# Nanobody variants against a PTS EIIB type-3 domain-containing protein

Target, a PTS EIIB type-3 domain-containing protein from Bacillota: MNILLVCAAGMSTSILVSKMKKSLEPDQQDWVIEAHPIGELSDYINNFDVVLLGPQVSHKLKGVEKEYGSYGKPIAVINSLHYGMGNGKKVVEFAIELVHKNNL

Starting nanobody (numbered sequentially along the chain): QVQLVESGGGLVQPGGSLRLSCAASGFTFSMSVMTWVRQAPGKGPEWIAVIFLDGDTQRTDSTKGRFTISRDNAKNTLYLQMTSLKPEDTALYYCAKIGYGGGRIHIKYRGPGTQVTVSS

All structures and binding changes described here are computational predictions, not laboratory measurements.

## Arginine in place of Tyr100

Problem: The binder's Tyr100, in CDR3, rests against target Asp49, Val99 and Asn103. What happens with arginine here?

Solution: Predicted binding is weaker, and the parent sequence keeps tyrosine. The variant cannot be placed reliably on the target. Although arginine could pair with an aspartate, it may replace the ring's broad packing surface poorly.

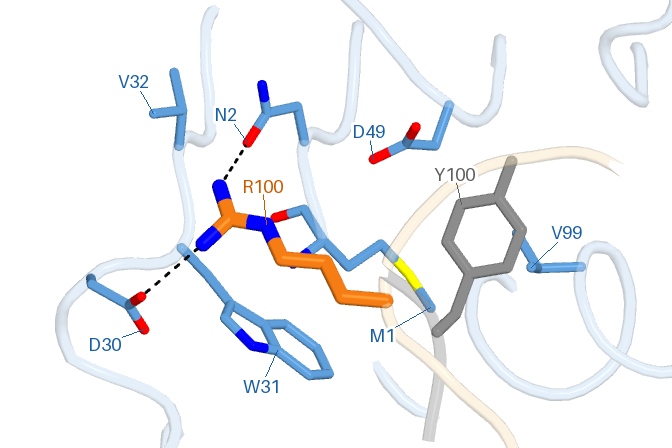
Arginine (orange) in place of Tyr100 (gray), with target residues in blue, including Met1, Asp49 and Val99. Throughout, dashed lines are the polar contacts of just the one model drawn; a bond that most other predictions lack is treated as absent in the text.

## Aspartate in place of Thr28

Problem: In CDR1, Thr28 touches target Glu25 and hydrogen-bonds to it. How does aspartate compare?

Solution: The calculation disfavors it, so threonine stays. The bound arrangement is uncertain, but aspartate lacks threonine's hydrogen-bond donor and would probably repel the glutamate.

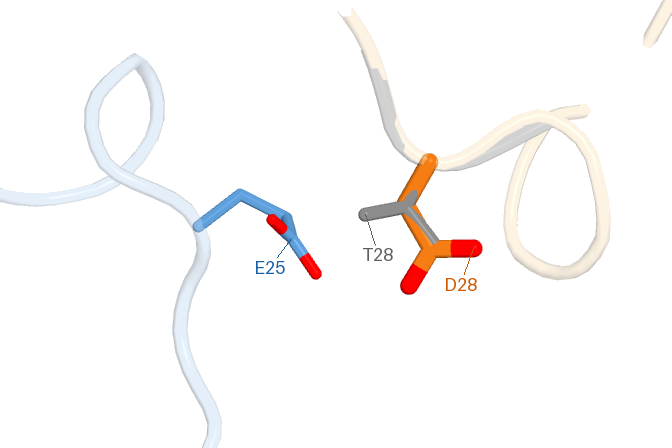
Aspartate in place of Thr28, overlaid on the parent's pose beside target Glu25.

## Threonine in place of Tyr100

Problem: What follows when the much smaller threonine replaces the binder's Tyr100, which lies against target Asp49, Val99 and Asn103?

Solution: The variant underperforms in silico and is dropped. No dependable pose emerges. Threonine retains a hydroxyl but, like arginine, lacks a ring, suggesting that aromatic packing matters here.

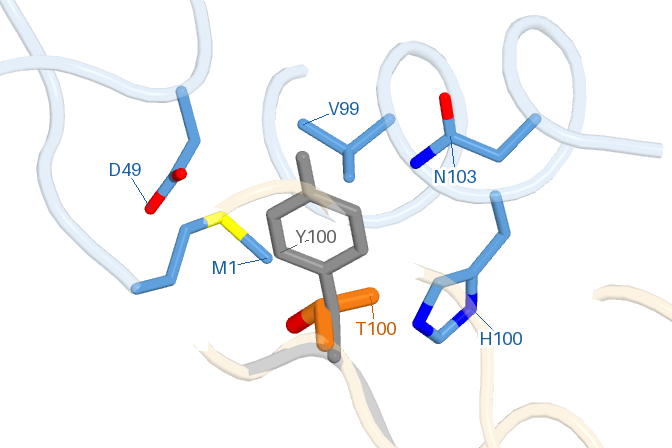
Threonine in place of Tyr100, with target residues including Asp49, Val99 and Asn103.

## Arginine in place of Met31

Problem: Met31 of CDR1 contacts Lys89, Val92 and Glu93 on a target helix. What does arginine do here?

Solution: Predicted binding is improved, and Arg31 enters the parent sequence. It still touches target Lys89 and Glu93, while adding salt bridges to Glu25 and Glu93 and a hydrogen bond to the Ser23 backbone. A long, positive side chain appears well matched to these two acids. Elsewhere, binder Tyr100 gains a hydrogen bond to target Asp49, binder Tyr109 loses one to target Asp27, and binder Thr28 loses its packing against target Glu25.

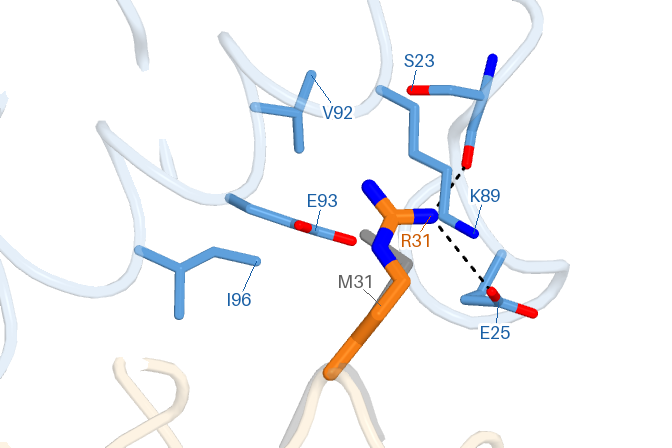
Arginine in place of Met31, with target residues including Ser23, Glu25, Lys89 and Glu93.

## Isoleucine in place of Val33

Problem: Val33, in CDR1, sits against target His100. What is the effect of isoleucine, one carbon larger?

Solution: Predicted binding is much weaker, and valine is retained. The modelled complex is too uncertain to give contacts. The space beside the histidine may be too tight for any extra bulk.

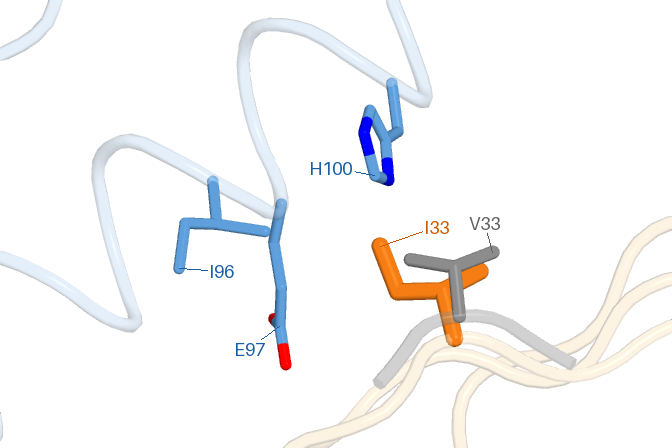
Isoleucine in place of Val33, with target Ile96, Glu97 and His100.

## Arginine in place of Gln58

Problem: Gln58 of CDR2 only grazes Leu104, the last residue of the target chain. How does arginine fare?

Solution: It is strongly favored by the calculation and joins Arg31 in the parent sequence. Arg58 lies against target Lys101 and hydrogen-bonds to the backbone of both Lys101 and Leu104, while binder Tyr100 loses contact with target Met1. The C-terminal end of a helix exposes carbonyl oxygens, and arginine probably has the reach, donors and positive charge to engage them.

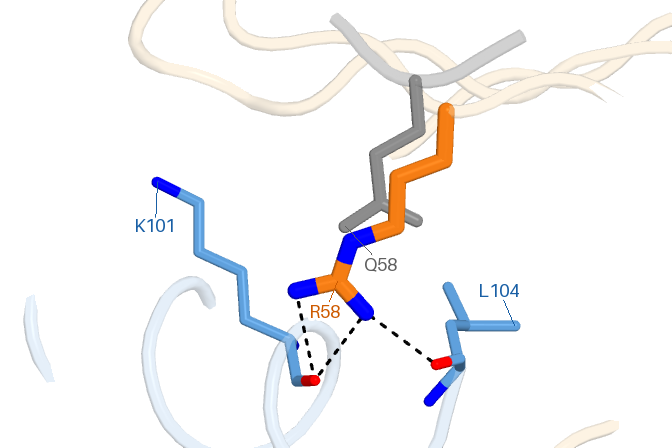
Arginine in place of Gln58, with target Lys101 and Leu104.

## Asparagine in place of Asp54

Problem: Asp54 in CDR2 forms a salt bridge with target Lys101. It also touches target Glu97 and makes a backbone hydrogen bond to it, bringing two negative charges close. What does neutral asparagine change?

Solution: Predicted binding is essentially unchanged, and the parent sequence keeps aspartate. Asn54 touches and hydrogen-bonds to target Glu97, but the salt bridge is gone. Binder Asp56 now lies near that same glutamate, and binder Tyr100 regains contact with target Met1. Relieved repulsion and lost attraction may roughly cancel.

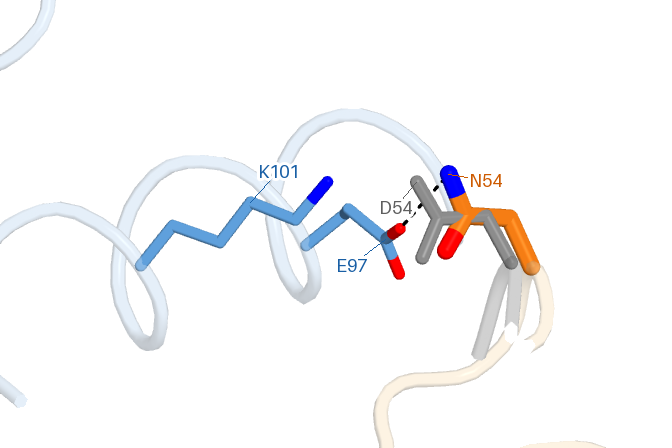
Asparagine in place of Asp54, with target Glu97 and Lys101.

## Tyrosine in place of Phe52

Problem: The ring of Phe52, in CDR2, nestles among target His100, Lys101 and Leu104. What comes of adding tyrosine's hydroxyl?

Solution: Predicted binding is sharply reduced, so phenylalanine stays. Tyr52 still meets target His100 and Lys101 but no longer Leu104, and binder Tyr100 loses contact with target Asn103. The polar hydroxyl may fit poorly beside the leucine and disturb the surrounding packing.

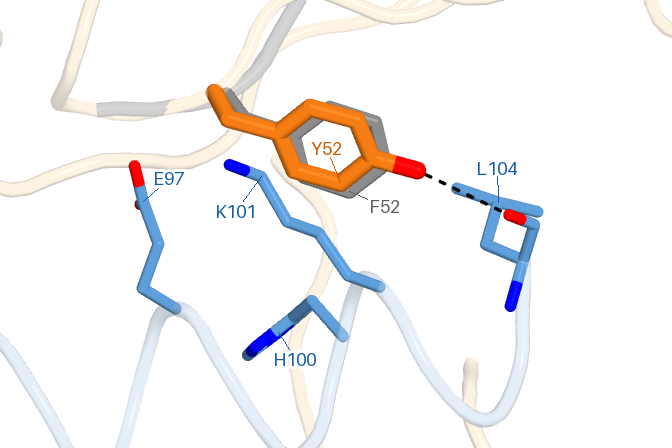
Tyrosine in place of Phe52, with target Glu97, His100, Lys101 and Leu104.

## Methionine in place of Arg31

Problem: The binder's Arg31 forms salt bridges with target Glu25 and Glu93, bonds to the Ser23 backbone and touches Lys89. With binder Arg58 now present, what does returning to methionine do?

Solution: This variant falls far behind the parent sequence in silico, and arginine remains. Met31 touches target Lys89 and Glu93 but makes none of the polar links. Those links, more than packing, therefore seem to explain arginine's advantage.

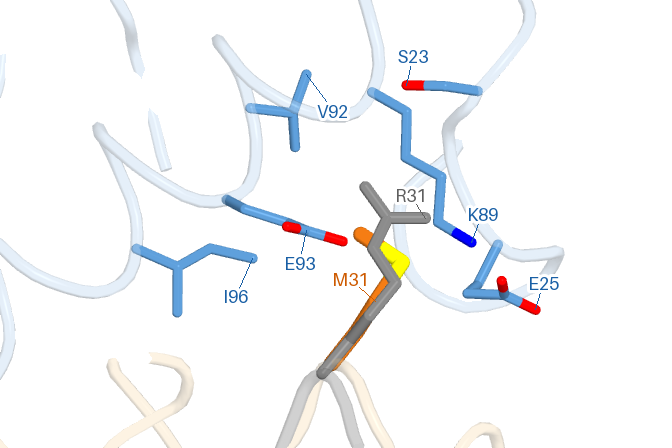
Methionine in place of Arg31, with target residues including Ser23, Glu25, Lys89 and Glu93.

## Asparagine in place of Gly99

Problem: Gly99 in CDR3 makes only glancing contact with target His100. What happens when asparagine gives it a side chain?

Solution: The substitution is disfavored by the calculation and is not kept. Asn99 also hardly reaches the histidine. Binder Tyr100 trades contact with target Asn103 for Met1, and binder Lys108 loses its salt bridge to target Asp27. These scattered shifts suggest that glycine permits a loop shape that asparagine disturbs.

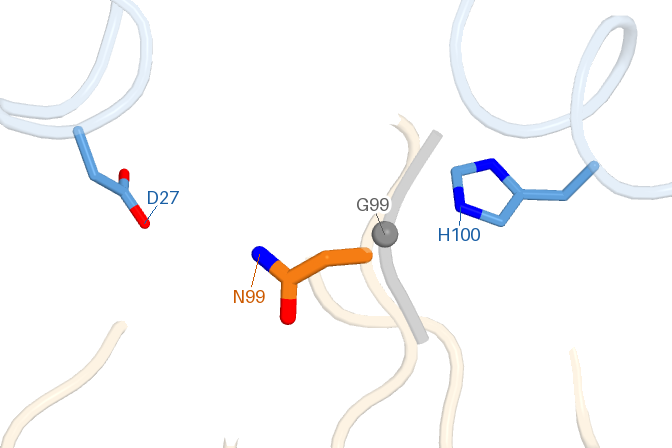
Asparagine in place of Gly99, with target Asp27 and His100.

## Valine in place of Lys108

Problem: Lys108 of CDR3 lies against target Asp27 and forms a salt bridge with it. How does small, nonpolar valine compare?

Solution: Predicted binding is stronger, and Val108 is carried forward with Arg31 and Arg58. Valine still touches target Asp27, without the salt bridge. Binder Arg31 gains hydrogen bonds to target Ser23 and the Lys89 backbone, while binder Ile105 loses contact with target His100. The local contacts do not explain the gain, which may reflect a small shift in how the binder sits.

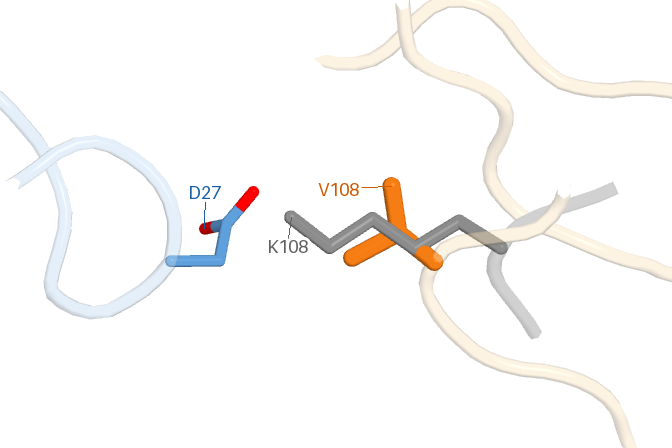
Valine in place of Lys108, with target Asp27.

## Aspartate in place of Arg58

Problem: The binder's Arg58 hydrogen-bonds to the target backbone at Lys101 and Leu104. What does short, acidic aspartate do there?

Solution: Predicted binding drops steeply, and the parent sequence stands. There is no trustworthy pose to inspect, but a carboxylate cannot donate these hydrogen bonds and is probably unwelcome among backbone oxygens.

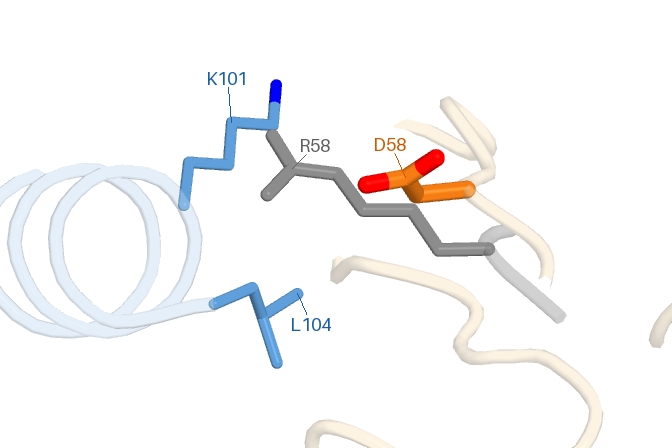
Aspartate in place of Arg58, with target Lys101 and Leu104.

## Glutamate in place of Arg58

Problem: Glutamate reaches one carbon farther than aspartate. How does it fare in place of binder Arg58, which bonds to target Lys101 and Leu104?

Solution: It too is heavily disfavored by the calculation, so arginine is kept. Its placement on the target is unresolved. Extra length apparently cannot offset a negative charge and missing donors.

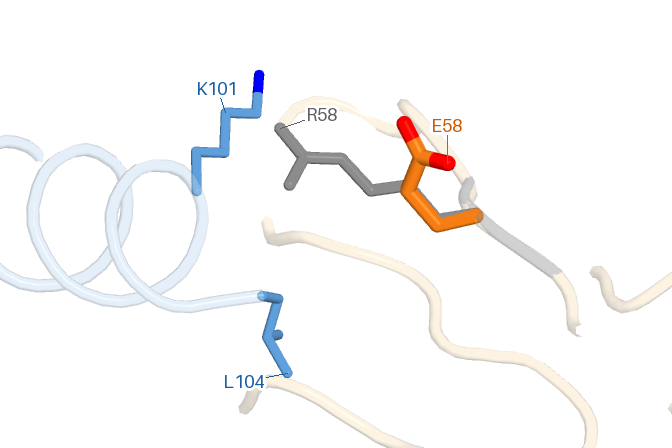
Glutamate in place of Arg58, overlaid on the parent's pose with target Lys101 and Leu104.

## Arginine in place of Val33

Problem: The binder's Val33 contacts target His100, on a helix that also carries Glu93 and Glu97. What is the effect of arginine?

Solution: Predicted binding is greatly reduced, and valine stays. No contacts can be assigned with confidence. Both larger residues tried here, one nonpolar and one charged, fare poorly, which points to limited room.

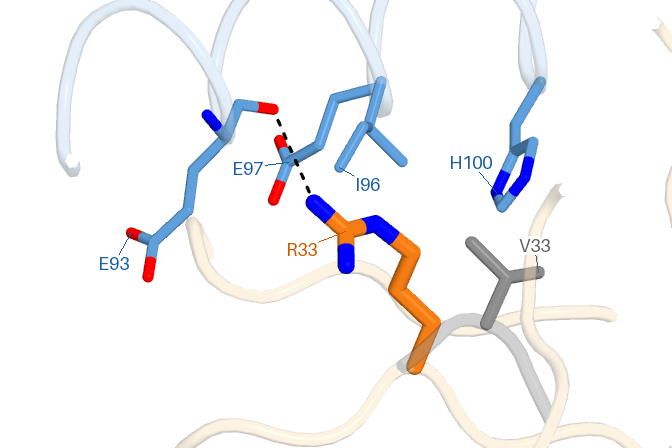
Arginine in place of Val33, with target Glu93, Ile96, Glu97 and His100.

## Tryptophan in place of Arg58

Problem: Besides bonding to the target backbone, binder Arg58 rests against target Lys101. What happens with tryptophan's broad ring?

Solution: The variant underperforms by a wide margin in silico and is set aside. It yields no reliable bound structure. Tryptophan is not acidic, so avoiding negative charge seems insufficient; the site likely rewards arginine's flexible reach, positive charge and multiple donors.

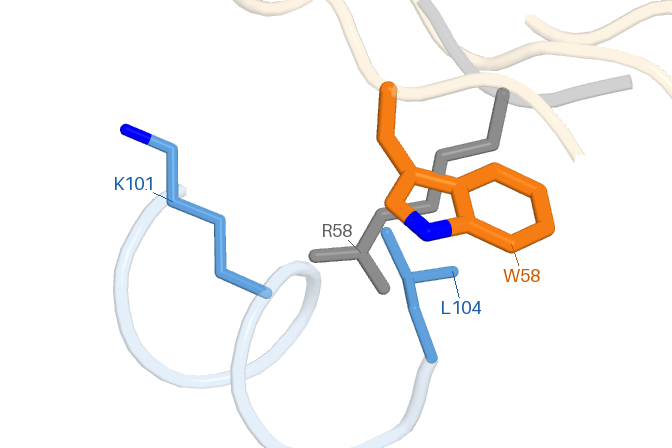
Tryptophan in place of Arg58, with target Lys101 and Leu104.

## Proline in place of Tyr109

Problem: Tyr109, in CDR3, leans on target Asp27. What does proline do at this position?

Solution: Predicted binding is far weaker, and tyrosine is retained. Pro109 makes no consistent target contact, and binder Val108 also loses touch with target Asp27. Binder Arg31 gives up its hydrogen bonds to the target's Ser23 side chain and Lys89 backbone. New contacts, from binder Tyr100 to target Met1 and Asp49 and from binder Ile105 to target His100, do not compensate. Proline both removes the aromatic ring and constrains the backbone, and either could be responsible.

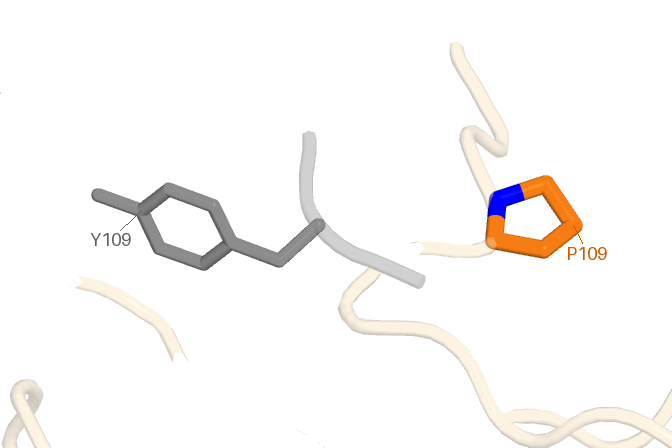
Proline in place of Tyr109, with the parent binder overlaid on the variant's pose and no target residue near enough to draw.

## The final design

The best design has arginine in place of Met31, arginine in place of Gln58 and valine in place of Lys108. Its predicted binding is much stronger than that of the starting nanobody, and its interface is modelled with confidence.

Final sequence: QVQLVESGGGLVQPGGSLRLSCAASGFTFSRSVMTWVRQAPGKGPEWIAVIFLDGDTRRTDSTKGRFTISRDNAKNTLYLQMTSLKPEDTALYYCAKIGYGGGRIHIVYRGPGTQVTVSS

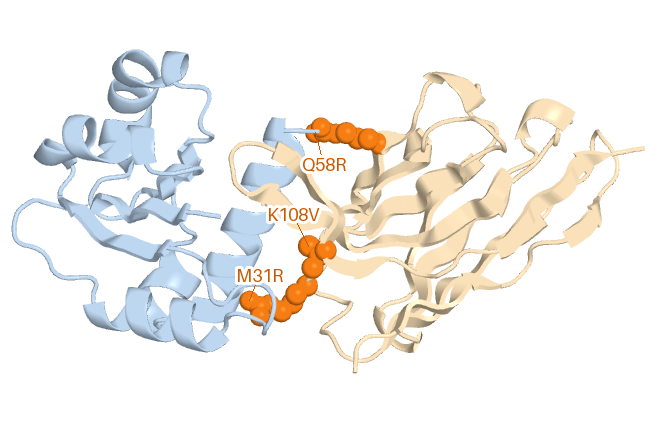
The final complex, with the target pale blue, the binder pale orange and the substituted side chains as orange spheres.

## What this target wants from a binder

The predictions favor arginine at two binder positions along the target's last helix. Arg31 pairs with target Glu25 and Glu93, and Arg58 bonds to the target backbone at Lys101 and Leu104. Between them, closely fitting nonpolar side chains are preferred: binder Val33 against target His100, and binder Phe52 against target His100, Lys101 and Leu104.

In CDR3, the calculations favor glycine at 99 and tyrosine at 100 and 109. Valine outperforms lysine at 108, with binder Lys97 still providing a salt bridge to target Asp27. Binder position 54 accepts aspartate or asparagine about equally.

The predictions argue against binders with aspartate at 28, methionine at 31, larger residues at 33, a hydroxyl on the ring at 52, acids or tryptophan at 58, asparagine at 99, arginine or threonine at 100, or proline at 109.